Designing an antibody against a Clostridium SpaA-like domain

This site posed the problem of covering greasy side chains that lay among charged ones, mostly on loops. Burying a hydrophobic surface is generally favorable, but burying a charge without a partner is costly. The target was a SpaA-like prealbumin fold domain-containing protein from Clostridium, and the binder was an antibody Fv. All structures and binding effects here were computed rather than measured, and may be mistaken.

Target sequence: MSDTTSKENNENITDIMSEQNEEAKVLNSGEIIVISILECGENEYLQGVKINLYKINGLSPVLIESKVTNEEGKVIFSRVEEGCYRIIEIIDKKYFEKPKYISWNEIIIDNNNKKQKVVVVNKIKNNISPNKHKHCI

Starting antibody: VH: QVQLVQSGAEVKKPGSSVKVSCKASGGSFNERYFEYSWVRQAPGQGLEWMGGIILLFGKANYAQKFQGRVTITADESTSTAYMELSSLRSEDTAVYYCARDSMPNFTRVWGQGTTVTVSS VL: DIQMTQSPSSVSTSVGDRVTITCRASQDVDDLLAWYQQKPGKAPKLLIYDAKNLASGVPSRFSGSGSGTDFTLTISTLQPEDFATYYCQQRDSDVETFGGGTKVDIK

Binder residues are marked HC (heavy chain) or LC (light chain), and unmarked residues belong to the target. Numbering runs sequentially along each chain. Each variant was built on, and compared with, the reference, meaning the best design up to then.

The first variant combined D to E at HC position 101, F to Y at HC position 106 and A to Q at LC position 55, a predicted gain for binding. HC D101 had only grazed Y95, whereas the longer glutamate hydrogen-bonded to it. HC F106 had rested on D92; tyrosine also packed against I90 and I91 and hydrogen-bonded to the backbone of I91 and K93. LC position 55 made no lasting contact either way. The added reach of the two CDR-H3 residues probably helped, though neither was tested alone. This became the reference.

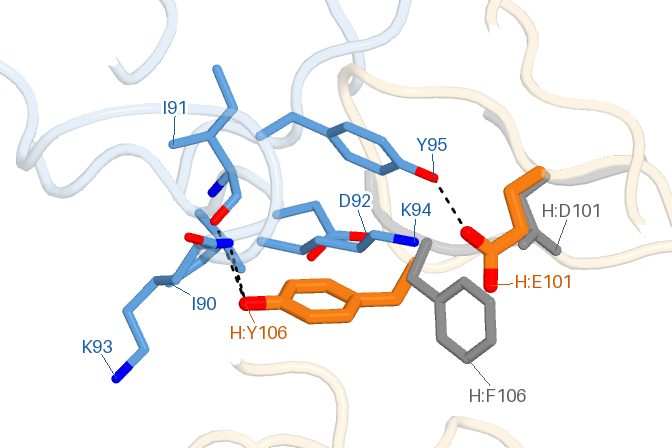
F to Y at HC position 106 and D to E at HC position 101 beside I90 through Y95, with old side chains gray, new ones orange and target residues blue. Here and below, any dashes link polar atoms that lie close in one sampled model; the text counts only contacts that most of the models share.

With E to V at HC position 35 and E to D at LC position 96, predicted binding went up. HC V35 gave up a salt bridge to K94 and a hydrogen bond to Y95 but still packed on that ring, while LC D96 kept its own bridge to K94. One acid may have been enough for this lysine, making a second costly to bury. Both mutations were carried forward.

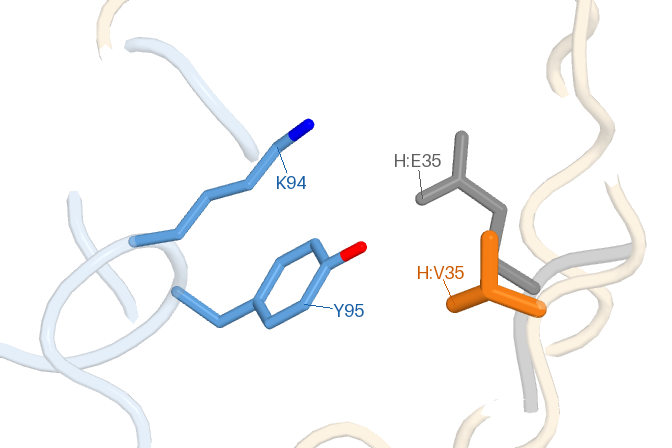
E to V at HC position 35, beside K94 and Y95.

The variant with R to M at HC position 32, V to P at HC position 35 and D to N at LC position 31 was predicted to be a far weaker binder than the reference. It could not be placed reliably on the target. The mutations removed the charges that had paired with E44 and K93, and proline may have distorted the backbone next to Y95, but these effects could not be separated.

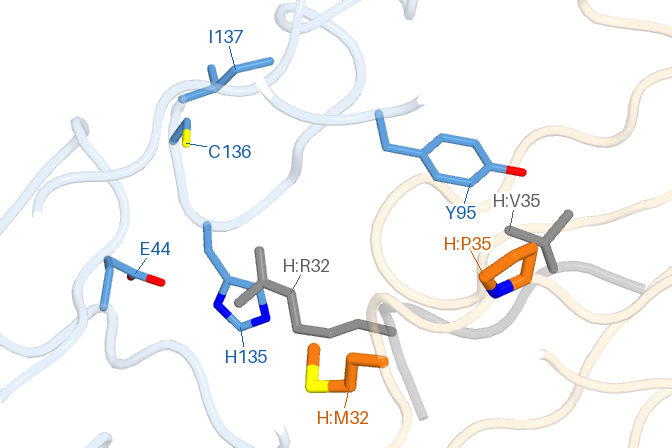
R to M at HC position 32 and V to P at HC position 35, with E44, Y95 and H135 through I137.

Swapped into the reference, Y to F at HC position 33, D to I at LC position 50 and D to H at LC position 96 severely impaired modelled binding. Again no trustworthy complex emerged. The old residues had supplied a hydrogen bond to E44, packing on K93 and a salt bridge to K94, respectively. Leaving K94 without its remaining acid was a plausible cause.

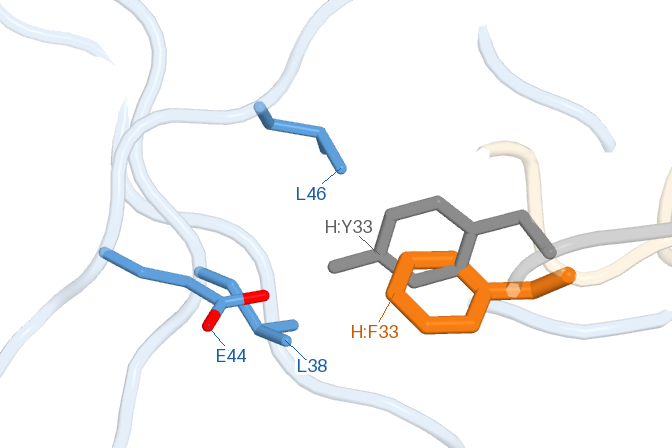
Y to F at HC position 33, laid onto the earlier design's pose near L38, E44 and L46.

Under P to L at HC position 104, predicted affinity moved upward. Proline had made a backbone hydrogen bond with D92, whereas leucine packed against L46 and F96, apparently a good match for that hydrophobic patch. HC N30 also gained contact with Q47. This variant became the reference.

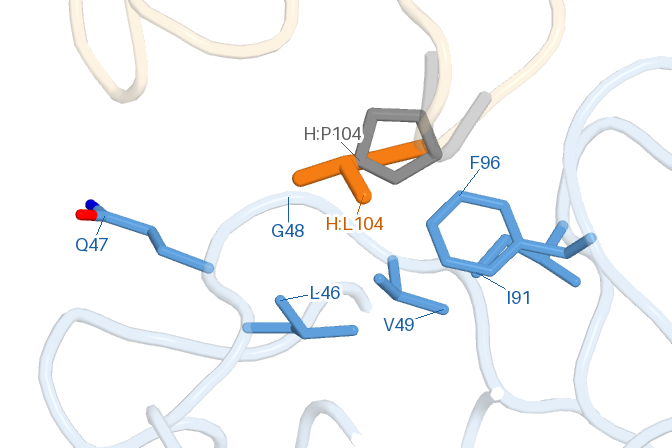
P to L at HC position 104, among L46 through V49, I91 and F96.

For D to N at LC position 31 with R to F at LC position 91, the prediction was poorer binding. Asparagine scarcely reached K93, where aspartate had formed a salt bridge. Phenylalanine still packed on K94 but lost arginine's bridge to D92. The two ion pairs together seemed worth more than relief from having arginine near the positive K94.

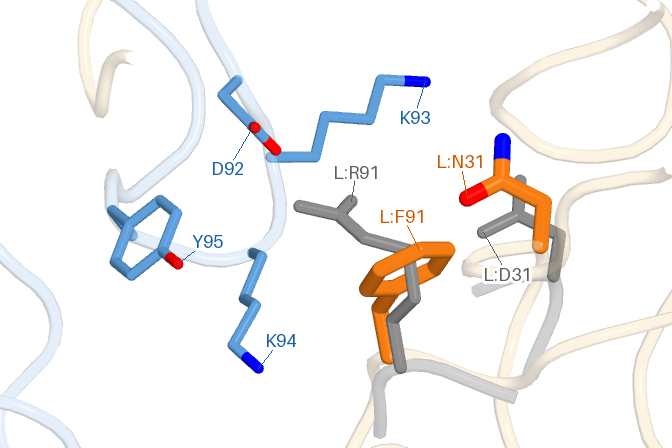
R to F at LC position 91 and D to N at LC position 31, beside D92 through Y95.

V to L at HC position 35 with Y to F at HC position 106 was a large predicted loss. Without its hydroxyl, the ring lost the hydrogen bond to the K93 backbone and no longer packed on I90 and I91. HC L35 still touched Y95, but HC E101 lost its hydrogen bond there, perhaps through crowding. Either mutation could have been responsible.

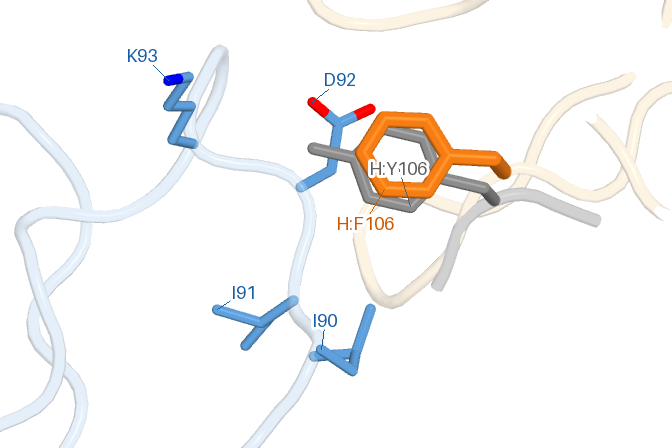
Y to F at HC position 106, beside I90 through K93.

With R to S at HC position 32, F to Y at HC position 57 and L to F at HC position 104, computed binding went down sharply. Serine lost the E44 salt bridge, and tyrosine kept I128, S129 and P130 but let go of I124 and H135. HC F104 added Q47 and V49 to leucine's contacts, yet touching more residues evidently did not rescue the combination.

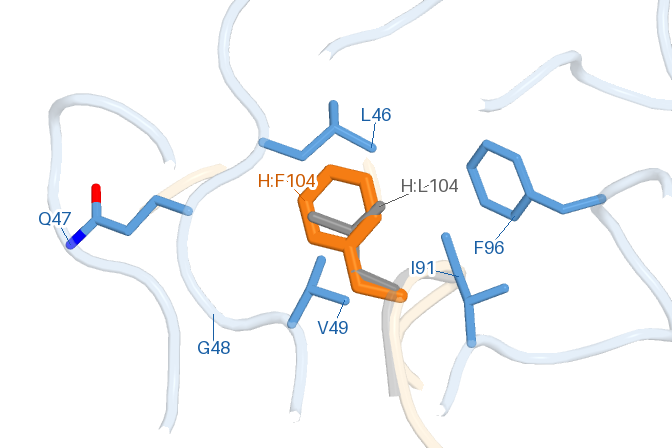
L to F at HC position 104, among L46 through V49, I91 and F96.

The variant with M to V at HC position 103 was a weaker predicted binder. Methionine had spanned Y95, F96 and I124, while the shorter valine missed I124, suggesting that reach mattered. The bridge from HC R108 to D92 also disappeared.

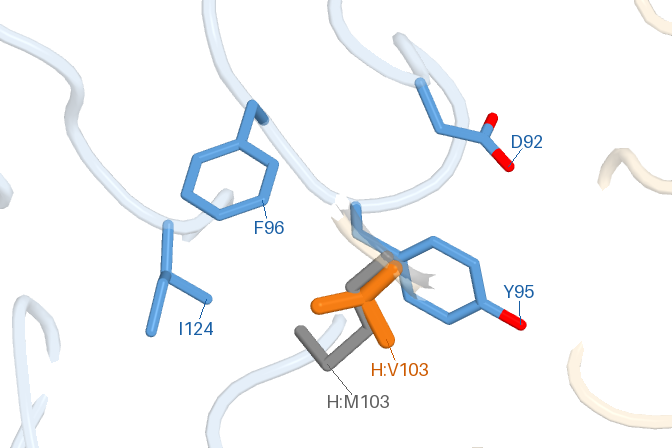
M to V at HC position 103, near D92, Y95, F96 and I124.

Swapping R to K at HC position 32 left modelled binding essentially unaltered. Lysine preserved the salt bridge to E44, so either positive side chain appeared to serve. The reference kept arginine.

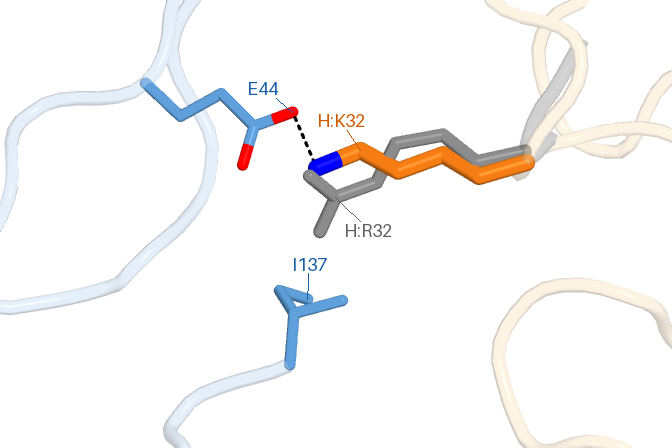
R to K at HC position 32, near E44 and I137.

Under N to V at HC position 105, R to H at HC position 108 and D to Y at LC position 96, predicted affinity fell steeply. Valine traded a hydrogen bond to the G48 backbone for packing on V49, and histidine lost the bridge to D92. Tyrosine packed on K94 and hydrogen-bonded to Y95, but could not balance the lysine's charge. New LC backbone hydrogen bonds to K94 apparently failed to compensate.

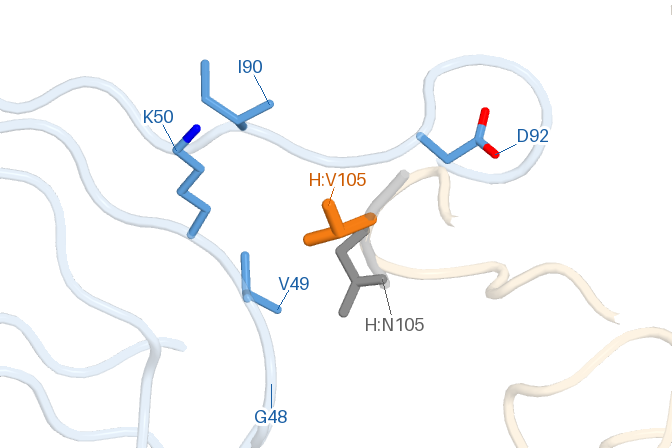
N to V at HC position 105, near G48 through K50, I90 and D92.

For N to D at HC position 30, F to G at HC position 57 and L to R at HC position 104, the result was much poorer predicted binding. Aspartate lost Q47, and glycine abandoned the surface around I124, I128 and P130. Arginine reached the Q47 backbone but left F96 and brought charge to a greasy patch. HC Y33 also lost its hold on E44 and L46, so the damage had several possible sources.

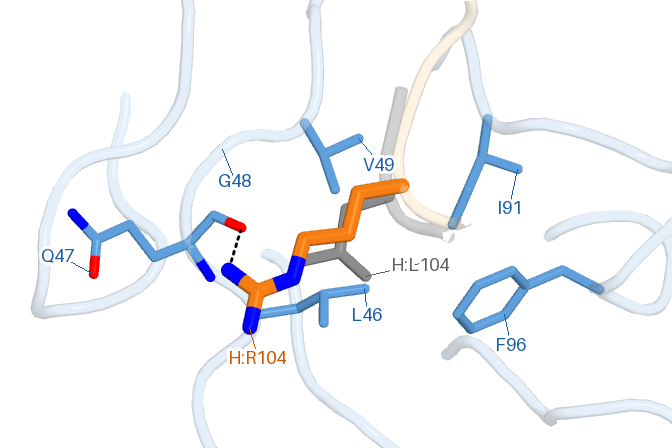
L to R at HC position 104, among L46 through V49, I91 and F96.

Y to N at HC position 33 was a predicted loss for binding. Tyrosine had hydrogen-bonded to E44 and packed on E44 and L46. The small asparagine held neither, and HC F29 and HC N30 lost Q47, suggesting that the ring helped seat CDR-H1.

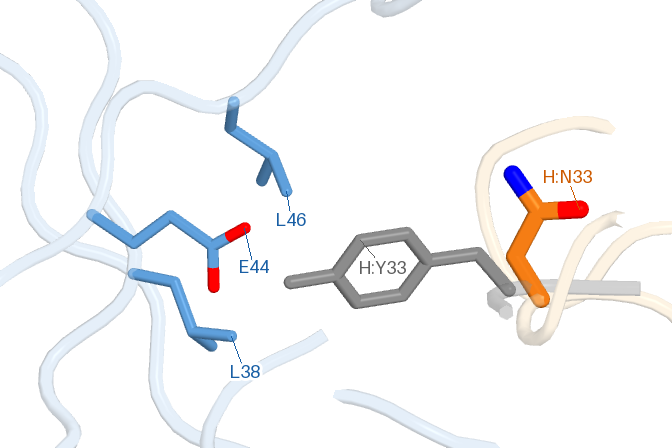
Y to N at HC position 33, near L38, E44 and L46.

With F to I at HC position 29 and N to S at HC position 30, predicted binding stayed about level. Packing on Q47 and G48 vanished, as did a hydrogen bond to the Q47 backbone, so those contacts probably contributed little. The reference was retained.

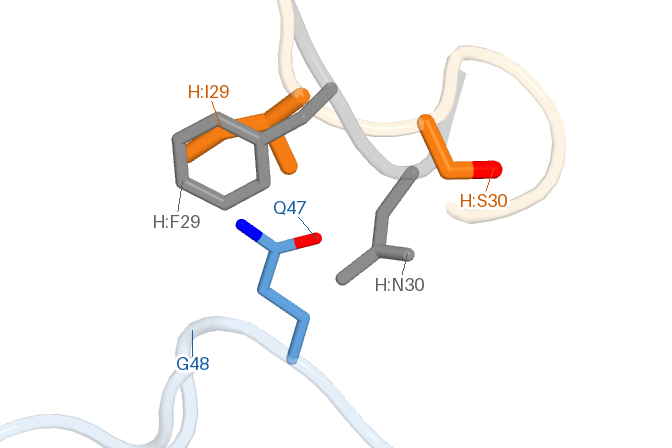
F to I at HC position 29 and N to S at HC position 30, beside Q47 and G48.

The variant with M to L at HC position 103 was expected to bind more weakly than the reference. Leucine kept Y95 but lost F96 and I124. Like valine, it was hydrophobic but branched, and presumably could not follow methionine's long, flexible path.

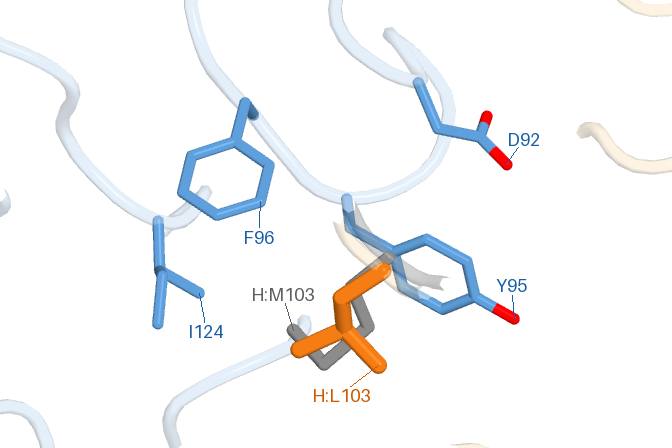
M to L at HC position 103, near D92, Y95, F96 and I124.

Introducing R to K at HC position 32 with Y to W at HC position 33 made no clear difference to modelled binding. Lysine again paired with E44. Tryptophan lost the hydrogen bond to E44 but packed on L38, L46, F96 and I124, so broader hydrophobic contact may have offset that loss. Neither mutation was kept.

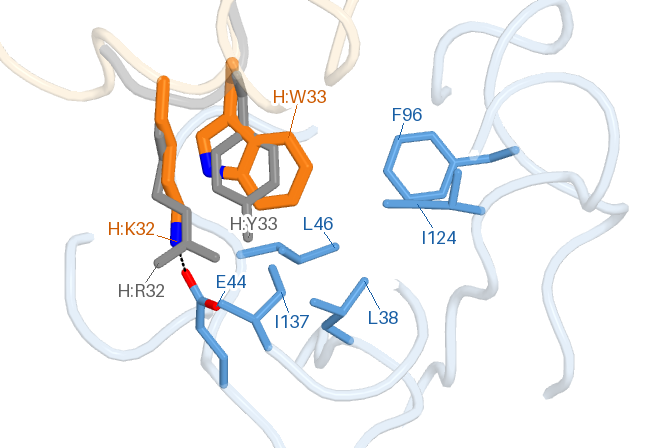
R to K at HC position 32 and Y to W at HC position 33, with L38, E44, L46, F96, I124 and I137.

The best design was therefore the one that introduced HC L104, and it also carried HC V35, HC E101, HC Y106, LC Q55 and LC D96. It was predicted to bind far better than the start, with a confidently modelled interface.

Final antibody: VH: QVQLVQSGAEVKKPGSSVKVSCKASGGSFNERYFVYSWVRQAPGQGLEWMGGIILLFGKANYAQKFQGRVTITADESTSTAYMELSSLRSEDTAVYYCARESMLNYTRVWGQGTTVTVSS VL: DIQMTQSPSSVSTSVGDRVTITCRASQDVDDLLAWYQQKPGKAPKLLIYDAKNLQSGVPSRFSGSGSGTDFTLTISTLQPEDFATYYCQQRDSDVDTFGGGTKVDIK

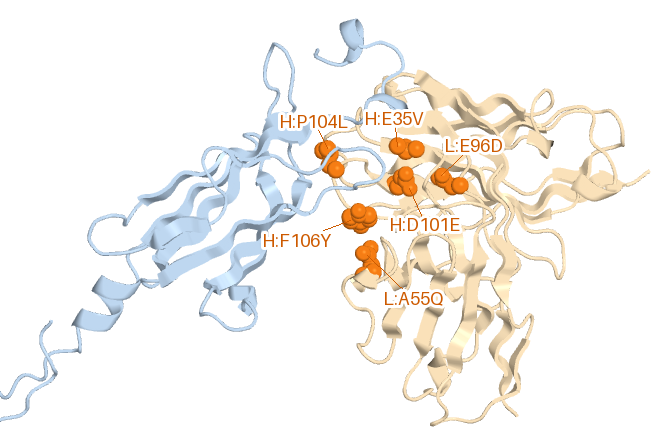
The final complex, with the target pale blue, the binder pale orange and side chains that differ from the start as orange spheres.

The predictions favored a hydrophobic center with matched charges around it. Single mutations gave the clearest evidence: leucine at HC position 104 for L46 and F96, methionine at HC position 103 to reach I124, a large aromatic at HC position 33, and either arginine or lysine at HC position 32 for E44. Combined mutations more tentatively supported HC Y106 against I90 through K93, HC V35 and HC E101 at Y95, and HC F57 near I128 and P130. They also favored acids at LC positions 31 and 96 for K93 and K94, and arginines at LC position 91 and HC position 108 for D92. HC positions 29 and 30 appeared tolerant. The changes to avoid, by these predictions, were branched replacements at HC position 103, a small side chain at HC position 33, and combinations that stripped E44, D92, K93 or K94 of their charged partners.